User: What surface does this antibody Fv cover on its target, a bacterial GIY-YIG nuclease family protein?

Target sequence: MTEDKFFVYILRSLRQSDKVYVGFTTNIQRRLDEHNAGTQTYFHRYAPWKLITYVVFHDRTTALAFEQYLKSPSGKAFAVKHLLPPVQN

Starting heavy and light chains: VH: EVQLVESGGGLVQPGGSLKLSCAASGFPVGFFFSHWVRQASGKGLEWVGRIDSKADGGATAYAASMRGRLTISRDDSKNTAFLQMNSLKSDDTAMYYCVIPFSENQSQWGQGTLVTVSS VL: DIVMTQSPLSLSVTPGEPASISCRSSQSDDETFINHNFEWYLQKPGQSPQPLIYLLPMLESGVPDRFSGSGSGTDFTLKIIRVEAEDAGTYYCMQKSDWRLTFGQGTRLEIK

A model of the two together, with the target as the first chain:
């Protein structure tokens, strides 16, 4: 039995390492390819993007709520503290 | 099926009060930020305020033009968000919408409820 | 506060001709989290605003492919390759940054 998967993901720009993006998708690889393909000009500005972290949910509403949380002030603080790797010197 | 339905609009005299409701179905309203947006006849869309999700502490924020006259709240047991409006003025006459902005999906809008402030 | 500025505010177009509407955000690009969730909406008379385009490179389901959106930094453009009568209405850009919703003034599109 195949369960539906809902991904909340975080990308870091390889061009400008202080830039991150939080998103939601049902297909991680397709979405990463879309971010890197340059069809959206402001995503292309920071391309290429690297997948840093993702969380998988089996409930769509829960995944969407978590994505919204990570984009909130408190969620950004949580992501910086717990989900983003430290910058190496 | 996700749905938002506003209610509680109507005719009110200047200085009066109204409480608008935004009933959500298909998802728990407290999981998301809930926004209120208004539009006066022939005018543009204006953000009025929001209430944060339960996970973010349920804090509220308001447009500067509305500060002191509005209170946004949520009752999770009714799956409903509310907009309490006080000291209403004629220029508060507008269609009022509740909006839940899902990040990478289209934002969900209700059909609106009309508020008319007239002597 | 963020200000969204649309241009033009009114546009009259012959059917079959192209249309272009621009939107500029006052928000700075120096944030750590890229959170420029731009949406374009069409509002027909007597209706709620209806979504057309969201931030990632996708049209909303059911939106004709004659609509396209583009943008860089704080400047965004909605284009219609060949305007049809059903495209008449008021177009709004909206930004979903910093947990508020910010709208452009609207652009009224009339069909000649």
């Amino acid at each position: 039995m195949t369960e539906d998967k809902f991904f909340v993901y975080i990308l870091r720009s390889l061009r400008q390492s202080d830039k991150v993006y939080v998103g939601f998708t049902t297909n991680i690889q397709r979405r990463l390819d879309e971010h890197n393909a340059g069809t959206q000009t402001y995503f292309h500005r920071y391309a290429p993007w690297k997948l840093i972290t993702y969380v998988v949910f089996h409930d769509r509403t829960t995944a969407l709520a978590f994505e919204q949380y990570l984009k909130s002030p408190s969620g950004k603080a949580f992501a910086v503290k717990h989900l983003l790797p430290p910058v190496q010197n | 099926e996700v749905q938002l339905v506003e209610s509680g609009g109507g005719l009110v005299q200047p200085g009066g009060s109204l409480k608008l409701s935004c009933a959500a179905s298909g998802f728990p309203v407290g999981f998301f930020f809930s926004h209120w947006v208004r539009q006066a006849s022939g005018k543009g869309l204006e953000w009025v305020g929001r209430i944060d999700s339960k996970a973010d502490g349920g804090a509220t924020a308001y447009a500067a033009s509305m500060r002191g006259r509005l209170t946004i709240s949520r009752d999770d047991s009714k799956n409903t968000a509310f907009l309490q409006m006080n000291s209403l003025k004629s220029d508060d006459t507008a269609m009022y919408y509740c909006v839940i902005p899902f990040s990478e999906n289209q934002s969900q809008w209700g059909q609106g409820t009309l508020v008319t402030v007239s002597s | 506060d963020i200000v969204m500025t649309q241009s033009p505010l009114s546009l009259s177009v012959t059917p079959g001709e192209p249309a272009s509407i621009s939107c500029r955000s006052s928000q700075s690009d120096d944030e750590t989290f890229i959170n420029h969730n731009f949406e374009w909406y069409l509002q027909k008379p007597g209706q709620s605003p209806q979504p057309l385009i969201y931030l990632l490179p996708m049209l909303e389901s059911g939106v004709p492919d004659r609509f396209s959106g583009s943008g860089s930094g704080t400047d965004f453009t909605l284009k219609i390759i060949r305007v049809e009568a059903e495209d008449a209405g008021t177009y709004y850009c909206m930004q979903k940054s910093d947990w508020r919703l910010t709208f452009g003034q609207g652009t009224r599109l009339e069909i000649k």

Model: The heavy chain lies mainly along a helical stretch of the target from Thr61 to Ser74. The light chain's CDR-L1 loop pairs with a strand at Val20 and reaches the helix carrying Ala79 and Val80. Numbering is sequential along each chain. Every structure and effect here is a prediction, with no binding measurements behind it. Each mutant is compared with the parent, the best design up to that point.

User: In CDR-L1, light Asn35 only grazes the target's Lys71 and Lys76. What does N35R do?

Model: It is predicted to be harmful, so the parent stays. The mutant cannot be placed on the target with confidence, leaving no contacts to read. A positive arginine beside these lysines plausibly meets repulsion.

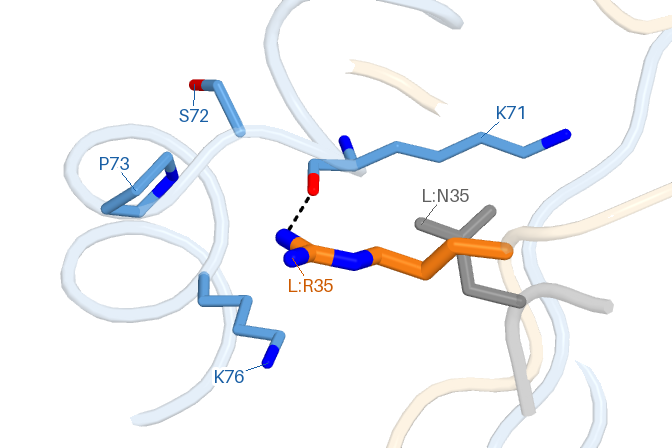
Light N35R near Lys71 and Lys76, with the old side chain gray, the new one orange and target residues blue. Each close-up shows one of several predicted models, with close polar atoms joined by dashes; the text follows the consensus of the predictions, so the two can differ.

User: Heavy Gln106, in CDR-H3, has no consistent contact with the target. How does Q106E fare?

Model: This mutation is predicted to boost binding, and the mutant becomes the parent. Glu106 forms a salt bridge with the target's Arg60, and heavy Phe102 settles against Leu64. Adding charge with little change in shape probably pays here, even though heavy Ser103 and Glu104 lose hydrogen bonds to the target.

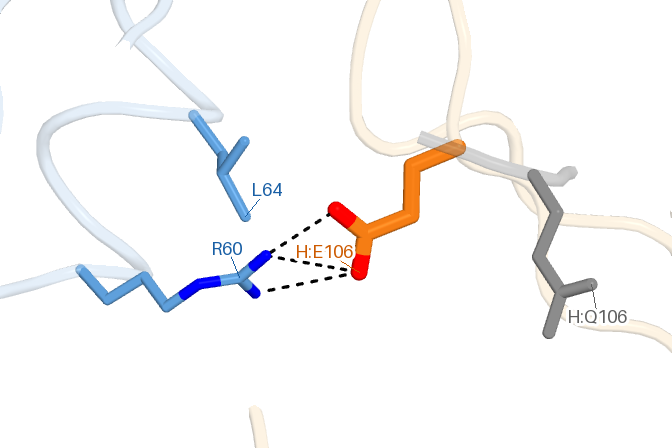
Heavy Q106E with the target's Arg60 and Leu64.

User: Light Ile34 rests against the target's Lys19, Tyr42, Tyr46 and Trp49, and its backbone pairs with Val20. What about I34L?

Model: It is predicted to be harmless, with no gain, and is not kept. Leucine preserves those contacts except Tyr42, which light His36 picks up. This largely aromatic patch seems to accept either hydrophobic shape.

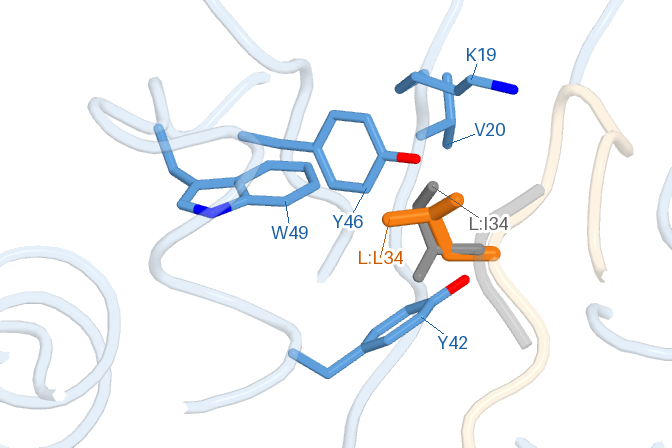
Light I34L among the target's Lys19, Val20, Tyr42, Tyr46 and Trp49.

User: Heavy Asp56, in CDR-H2, hydrogen-bonds to the target's Ser72 and Ser74. What happens with D56A?

Model: It is predicted to boost binding greatly, giving a new parent. Alanine only brushes Tyr69 and the serines, while neighboring heavy Ala55 now lies against Tyr69. A few contacts elsewhere disappear, so the contacts alone hardly explain the size of the gain. Perhaps stripping water from the aspartate costs more than its hydrogen bonds repay.

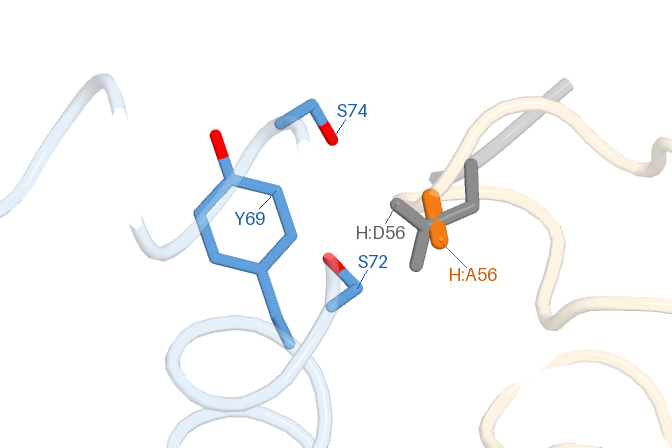
Heavy D56A beside the target's Tyr69, Ser72 and Ser74.

User: Next is heavy P101I + light I34L. The backbone of Pro101 bonds to the target's Gln68, and Ile34 touches Lys19, Tyr42 and Tyr46 while pairing with Val20.

Model: The pair is predicted to be helpful, and both mutations enter the parent. Ile101 keeps the Gln68 bond, while Leu34 trades Tyr42 for Trp49. Since I34L is neutral in the earlier parent, releasing proline's constraint on CDR-H3 may matter, but P101I is not tested alone, so the credit belongs to the pair.

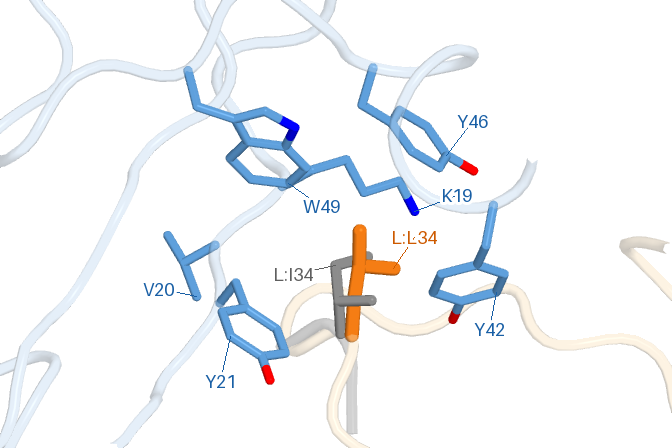
Light I34L with the target's Lys19, Val20, Tyr42, Tyr46 and Trp49.

User: Light Asn37 makes no lasting target contact. What does N37A change?

Model: Little: it is predicted to be harmless, and the parent stands. Alanine stays clear of the target too, though light Asp30 gains a backbone hydrogen bond to Lys19. The side chain at this position apparently contributes little.

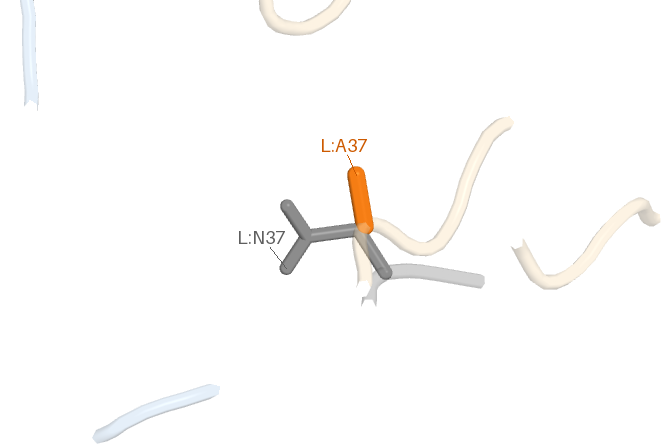
Light N37A, with no target residue near enough to draw.

User: Heavy Ala55 touches the target's Tyr69, and light Thr32 pairs backbones with Val20. How does heavy A55L + light T32M do?

Model: Together they are predicted to diminish binding, so neither is kept. Leu55 adds contact with Phe66, and Met32 keeps the pairing while leaning on Val20 and Val80. Polar contacts of the light chain also reshuffle, with Asp30 losing its salt bridge to Lys19. These changes do not clearly explain the decline or assign it to either mutation.

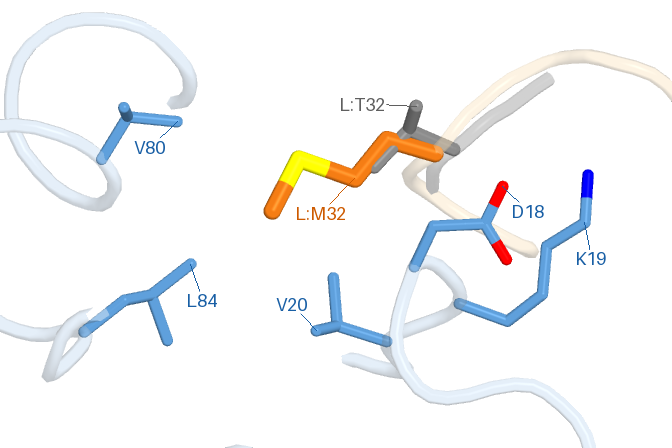
Light T32M near the target's Lys19, Val20, Val80 and Leu84.

User: And heavy A55L alone, replacing the alanine against Tyr69?

Model: That is predicted to be harmless, and the parent is unchanged. Leucine again reaches the target's Phe66 and Tyr69, so there seems to be room but no reward for filling it. The previous decline therefore appears to need T32M, by itself or in combination.

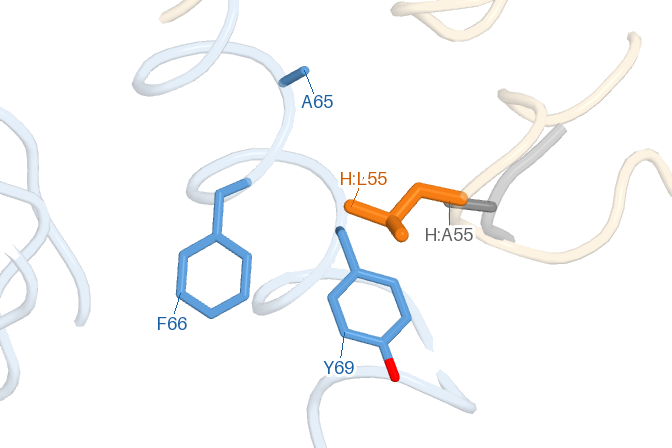
Heavy A55L beside the target's Ala65, Phe66 and Tyr69.

User: In this parent, light Asn35 lies against the target's Lys71. What about N35E?

Model: It is predicted to leave binding about the same and is not adopted. Glutamate merely skims Tyr42, with no salt bridge to a lysine, and light Asp29 loses its hydrogen bond to Tyr42. Negative charge seems better tolerated here than arginine.

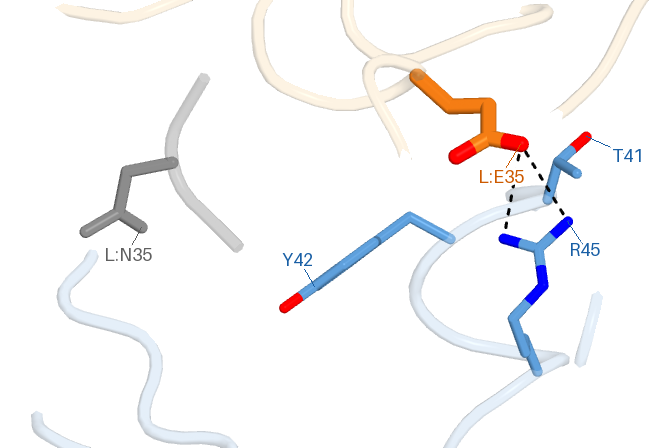
Light N35E near the target's Thr41, Tyr42 and Arg45, with the parent laid onto the mutant's pose.

User: Heavy Ser103 hydrogen-bonds to the target's Glu67. Light Trp99, in CDR-L3, touches Gln68 and bonds to the backbone of Lys71. What does heavy S103T + light W99F do?

Model: The combination is predicted to be harmless but no better, so the parent remains. Threonine keeps the Glu67 bond and adds contact with Leu64. Phenylalanine lacks tryptophan's hydrogen-bond donor but covers Gln68, Lys71 and Ser72. These conservative swaps may each be neutral or may offset one another.

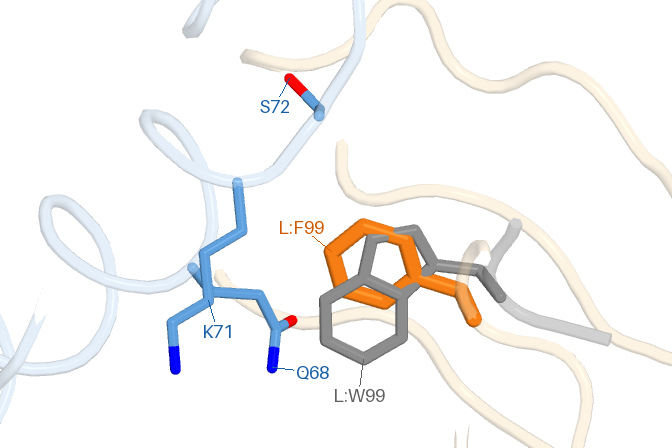
Light W99F against the target's Gln68, Lys71 and Ser72.

User: Back at light Asn35, which touches the target's Lys71, how does N35D compare?

Model: It is predicted to make no real difference and is set aside. Aspartate forms a salt bridge with Lys76, but that attraction may only repay the cost of drawing charged groups out of water.

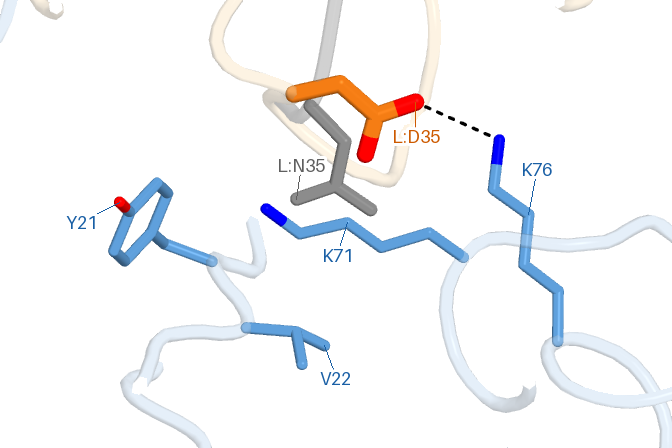
Light N35D with the target's Val22, Lys71 and Lys76.

User: Heavy Phe33, in CDR-H1, covers the target's Gln68 and Ser72, and its backbone bonds to Gln68. What about F33W?

Model: This one is predicted to be harmful, and phenylalanine stays. Tryptophan covers the same residues but loses the backbone bond. In CDR-H3, Ile101 gives up its Gln68 bond as Phe102 gains one, and Ser103 lets go of Glu67. The larger ring probably disturbs how both loops sit on the helix.

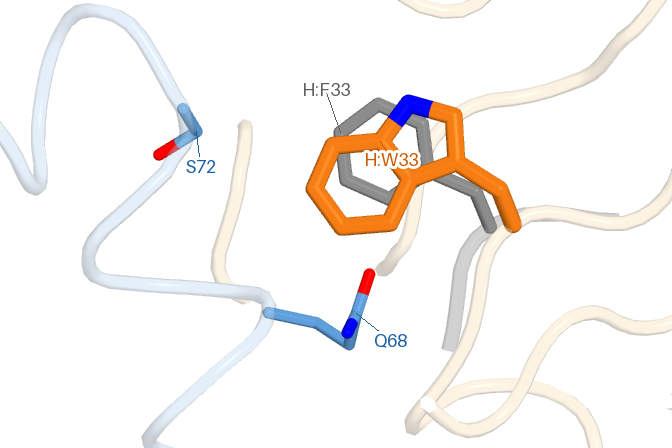
Heavy F33W against the target's Gln68 and Ser72.

User: What does light T32M + N35E do, given that Thr32 pairs with the target's Val20 and Asn35 touches Lys71?

Model: It is predicted to be harmless, without displacing the parent. Met32 keeps the pairing and contacts Val20 and Val80, while Glu35 makes a backbone hydrogen bond to Tyr42 and a salt bridge to Lys76. Methionine is thus tolerated in this setting, suggesting that its effect depends on the accompanying mutation.

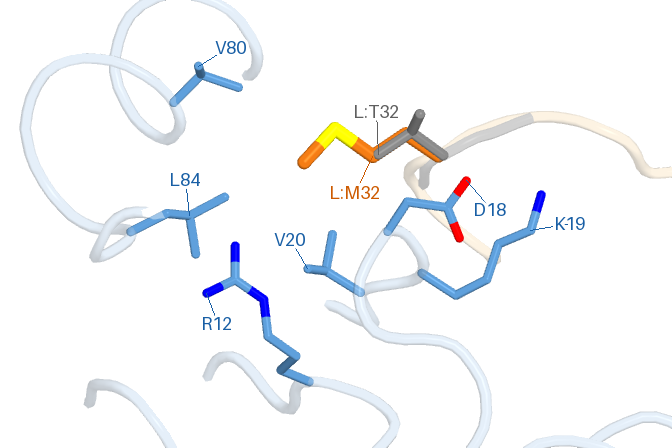
Light T32M near the target's Val20, Val80 and Leu84.

User: Heavy Phe31 sits on the target's Thr61 and Ala65, while heavy Phe102 only lightly meets Leu64, Glu67 and Gln68. How does F31Y + F102D fare?

Model: It is predicted to diminish binding sharply and is discarded. No reliable pose emerges, so any reason is conjecture. Asp102 could repel Glu67 or deprive its loop of hydrophobic support, and the Tyr31 hydroxyl may fit poorly. Neither mutation can be singled out.

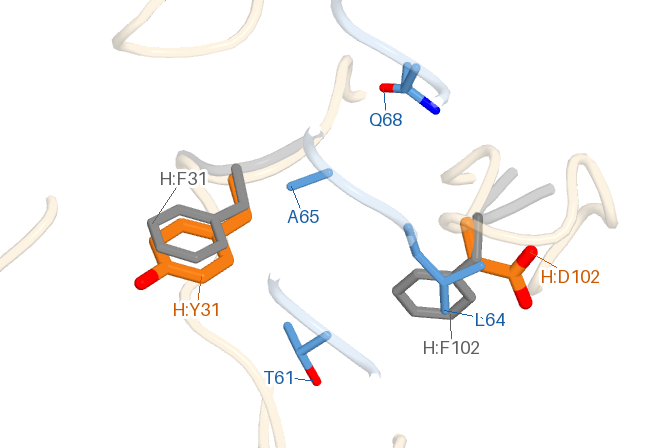
Heavy F31Y + F102D near the target's Thr61, Leu64, Ala65 and Gln68, with the mutant laid onto the parent's pose.

User: Light Leu55, in CDR-L2, touches the target's Phe43. What happens with L55W?

Model: Binding is predicted to stay much the same, so leucine is retained. Tryptophan hydrogen-bonds to Tyr21 and lies against it, Arg31, His35 and Gln40. It no longer touches Phe43, and light Asn35 leaves Lys71, so the gains and losses may cancel.

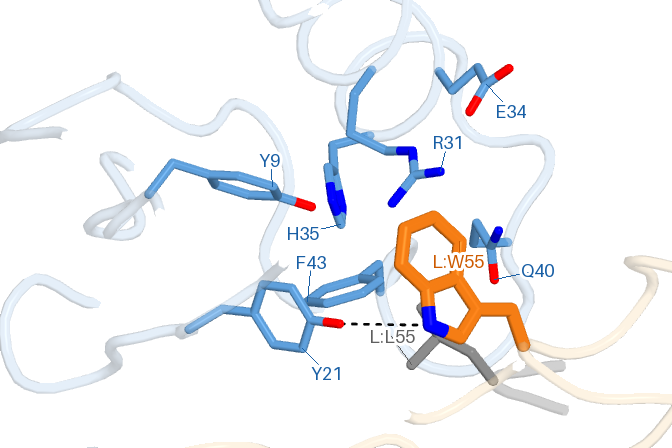
Light L55W among the target's Tyr21, Arg31, His35, Gln40 and Phe43.

User: Light Phe33 nestles among the target's Val20, Val22, Lys76, Ala79 and Val80. What about F33E?

Model: It is predicted to be harmless, though no improvement, and is not kept. Glutamate leaves that patch and scarcely reaches Tyr42, and light Thr32 loses its pairing with Val20. Meanwhile light Leu56 pairs backbones with Thr41, and light Met58 touches Gln40. A shifted pose may compensate, so this does not show that the original patch welcomes a charge.

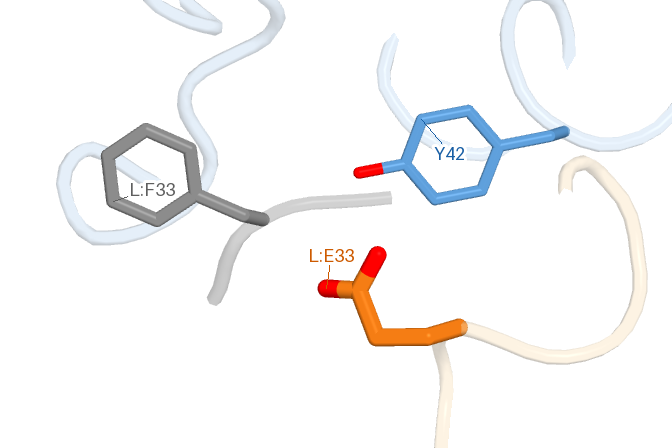
Light F33E near the target's Tyr42, with the parent laid onto the mutant's pose.

User: Which design is best overall?

Model: The one carrying heavy D56A + P101I + Q106E and light I34L. It is predicted to bind far better than the start, with a confidently modelled interface.

Final sequences: VH: EVQLVESGGGLVQPGGSLKLSCAASGFPVGFFFSHWVRQASGKGLEWVGRIDSKAAGGATAYAASMRGRLTISRDDSKNTAFLQMNSLKSDDTAMYYCVIIFSENESQWGQGTLVTVSS VL: DIVMTQSPLSLSVTPGEPASISCRSSQSDDETFLNHNFEWYLQKPGQSPQPLIYLLPMLESGVPDRFSGSGSGTDFTLKIIRVEAEDAGTYYCMQKSDWRLTFGQGTRLEIK

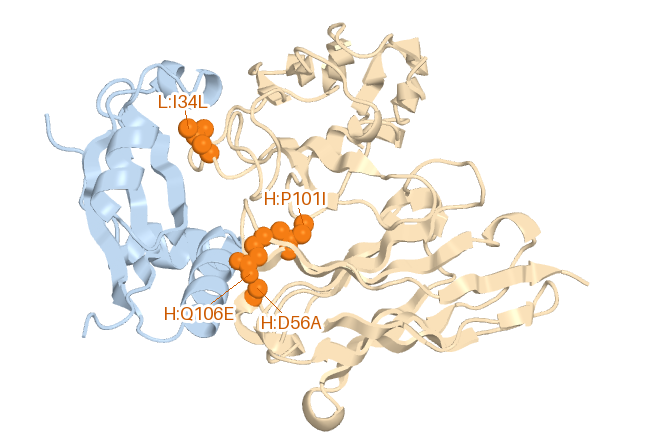
The final complex, with the target pale blue, the binder pale orange and side chains that differ from the start as orange spheres.

User: What does this target want from a binder?

Model: On the target's helix, the predictions favor heavy phenylalanines at 31, 32 and 33, covering Thr61, Leu64, Ala65 and Gln68. They also favor backbone bonds to Gln68, a hydroxyl at heavy 103 facing Glu67, and an aromatic at light 99. Heavy Glu104 pairs with Lys71, but the clearest individual gains come from glutamate at heavy 106 facing Arg60 and small, uncharged alanine at heavy 56. Isoleucine at heavy 101 is favored together with leucine at light 34.

At the target's strand, the best design pairs the backbones of light 32 and 34 with Val20. Leu34 rests on Tyr46 and Trp49, and light Phe33 fills the valine-rich patch, though it is not indispensable.

The predictions disfavor arginine at light 35, tryptophan at heavy 33, heavy F31Y + F102D, and heavy A55L + light T32M. Extra bulk at heavy or light 55 and an acid at light 35 bring no predicted benefit, even when they make new contacts.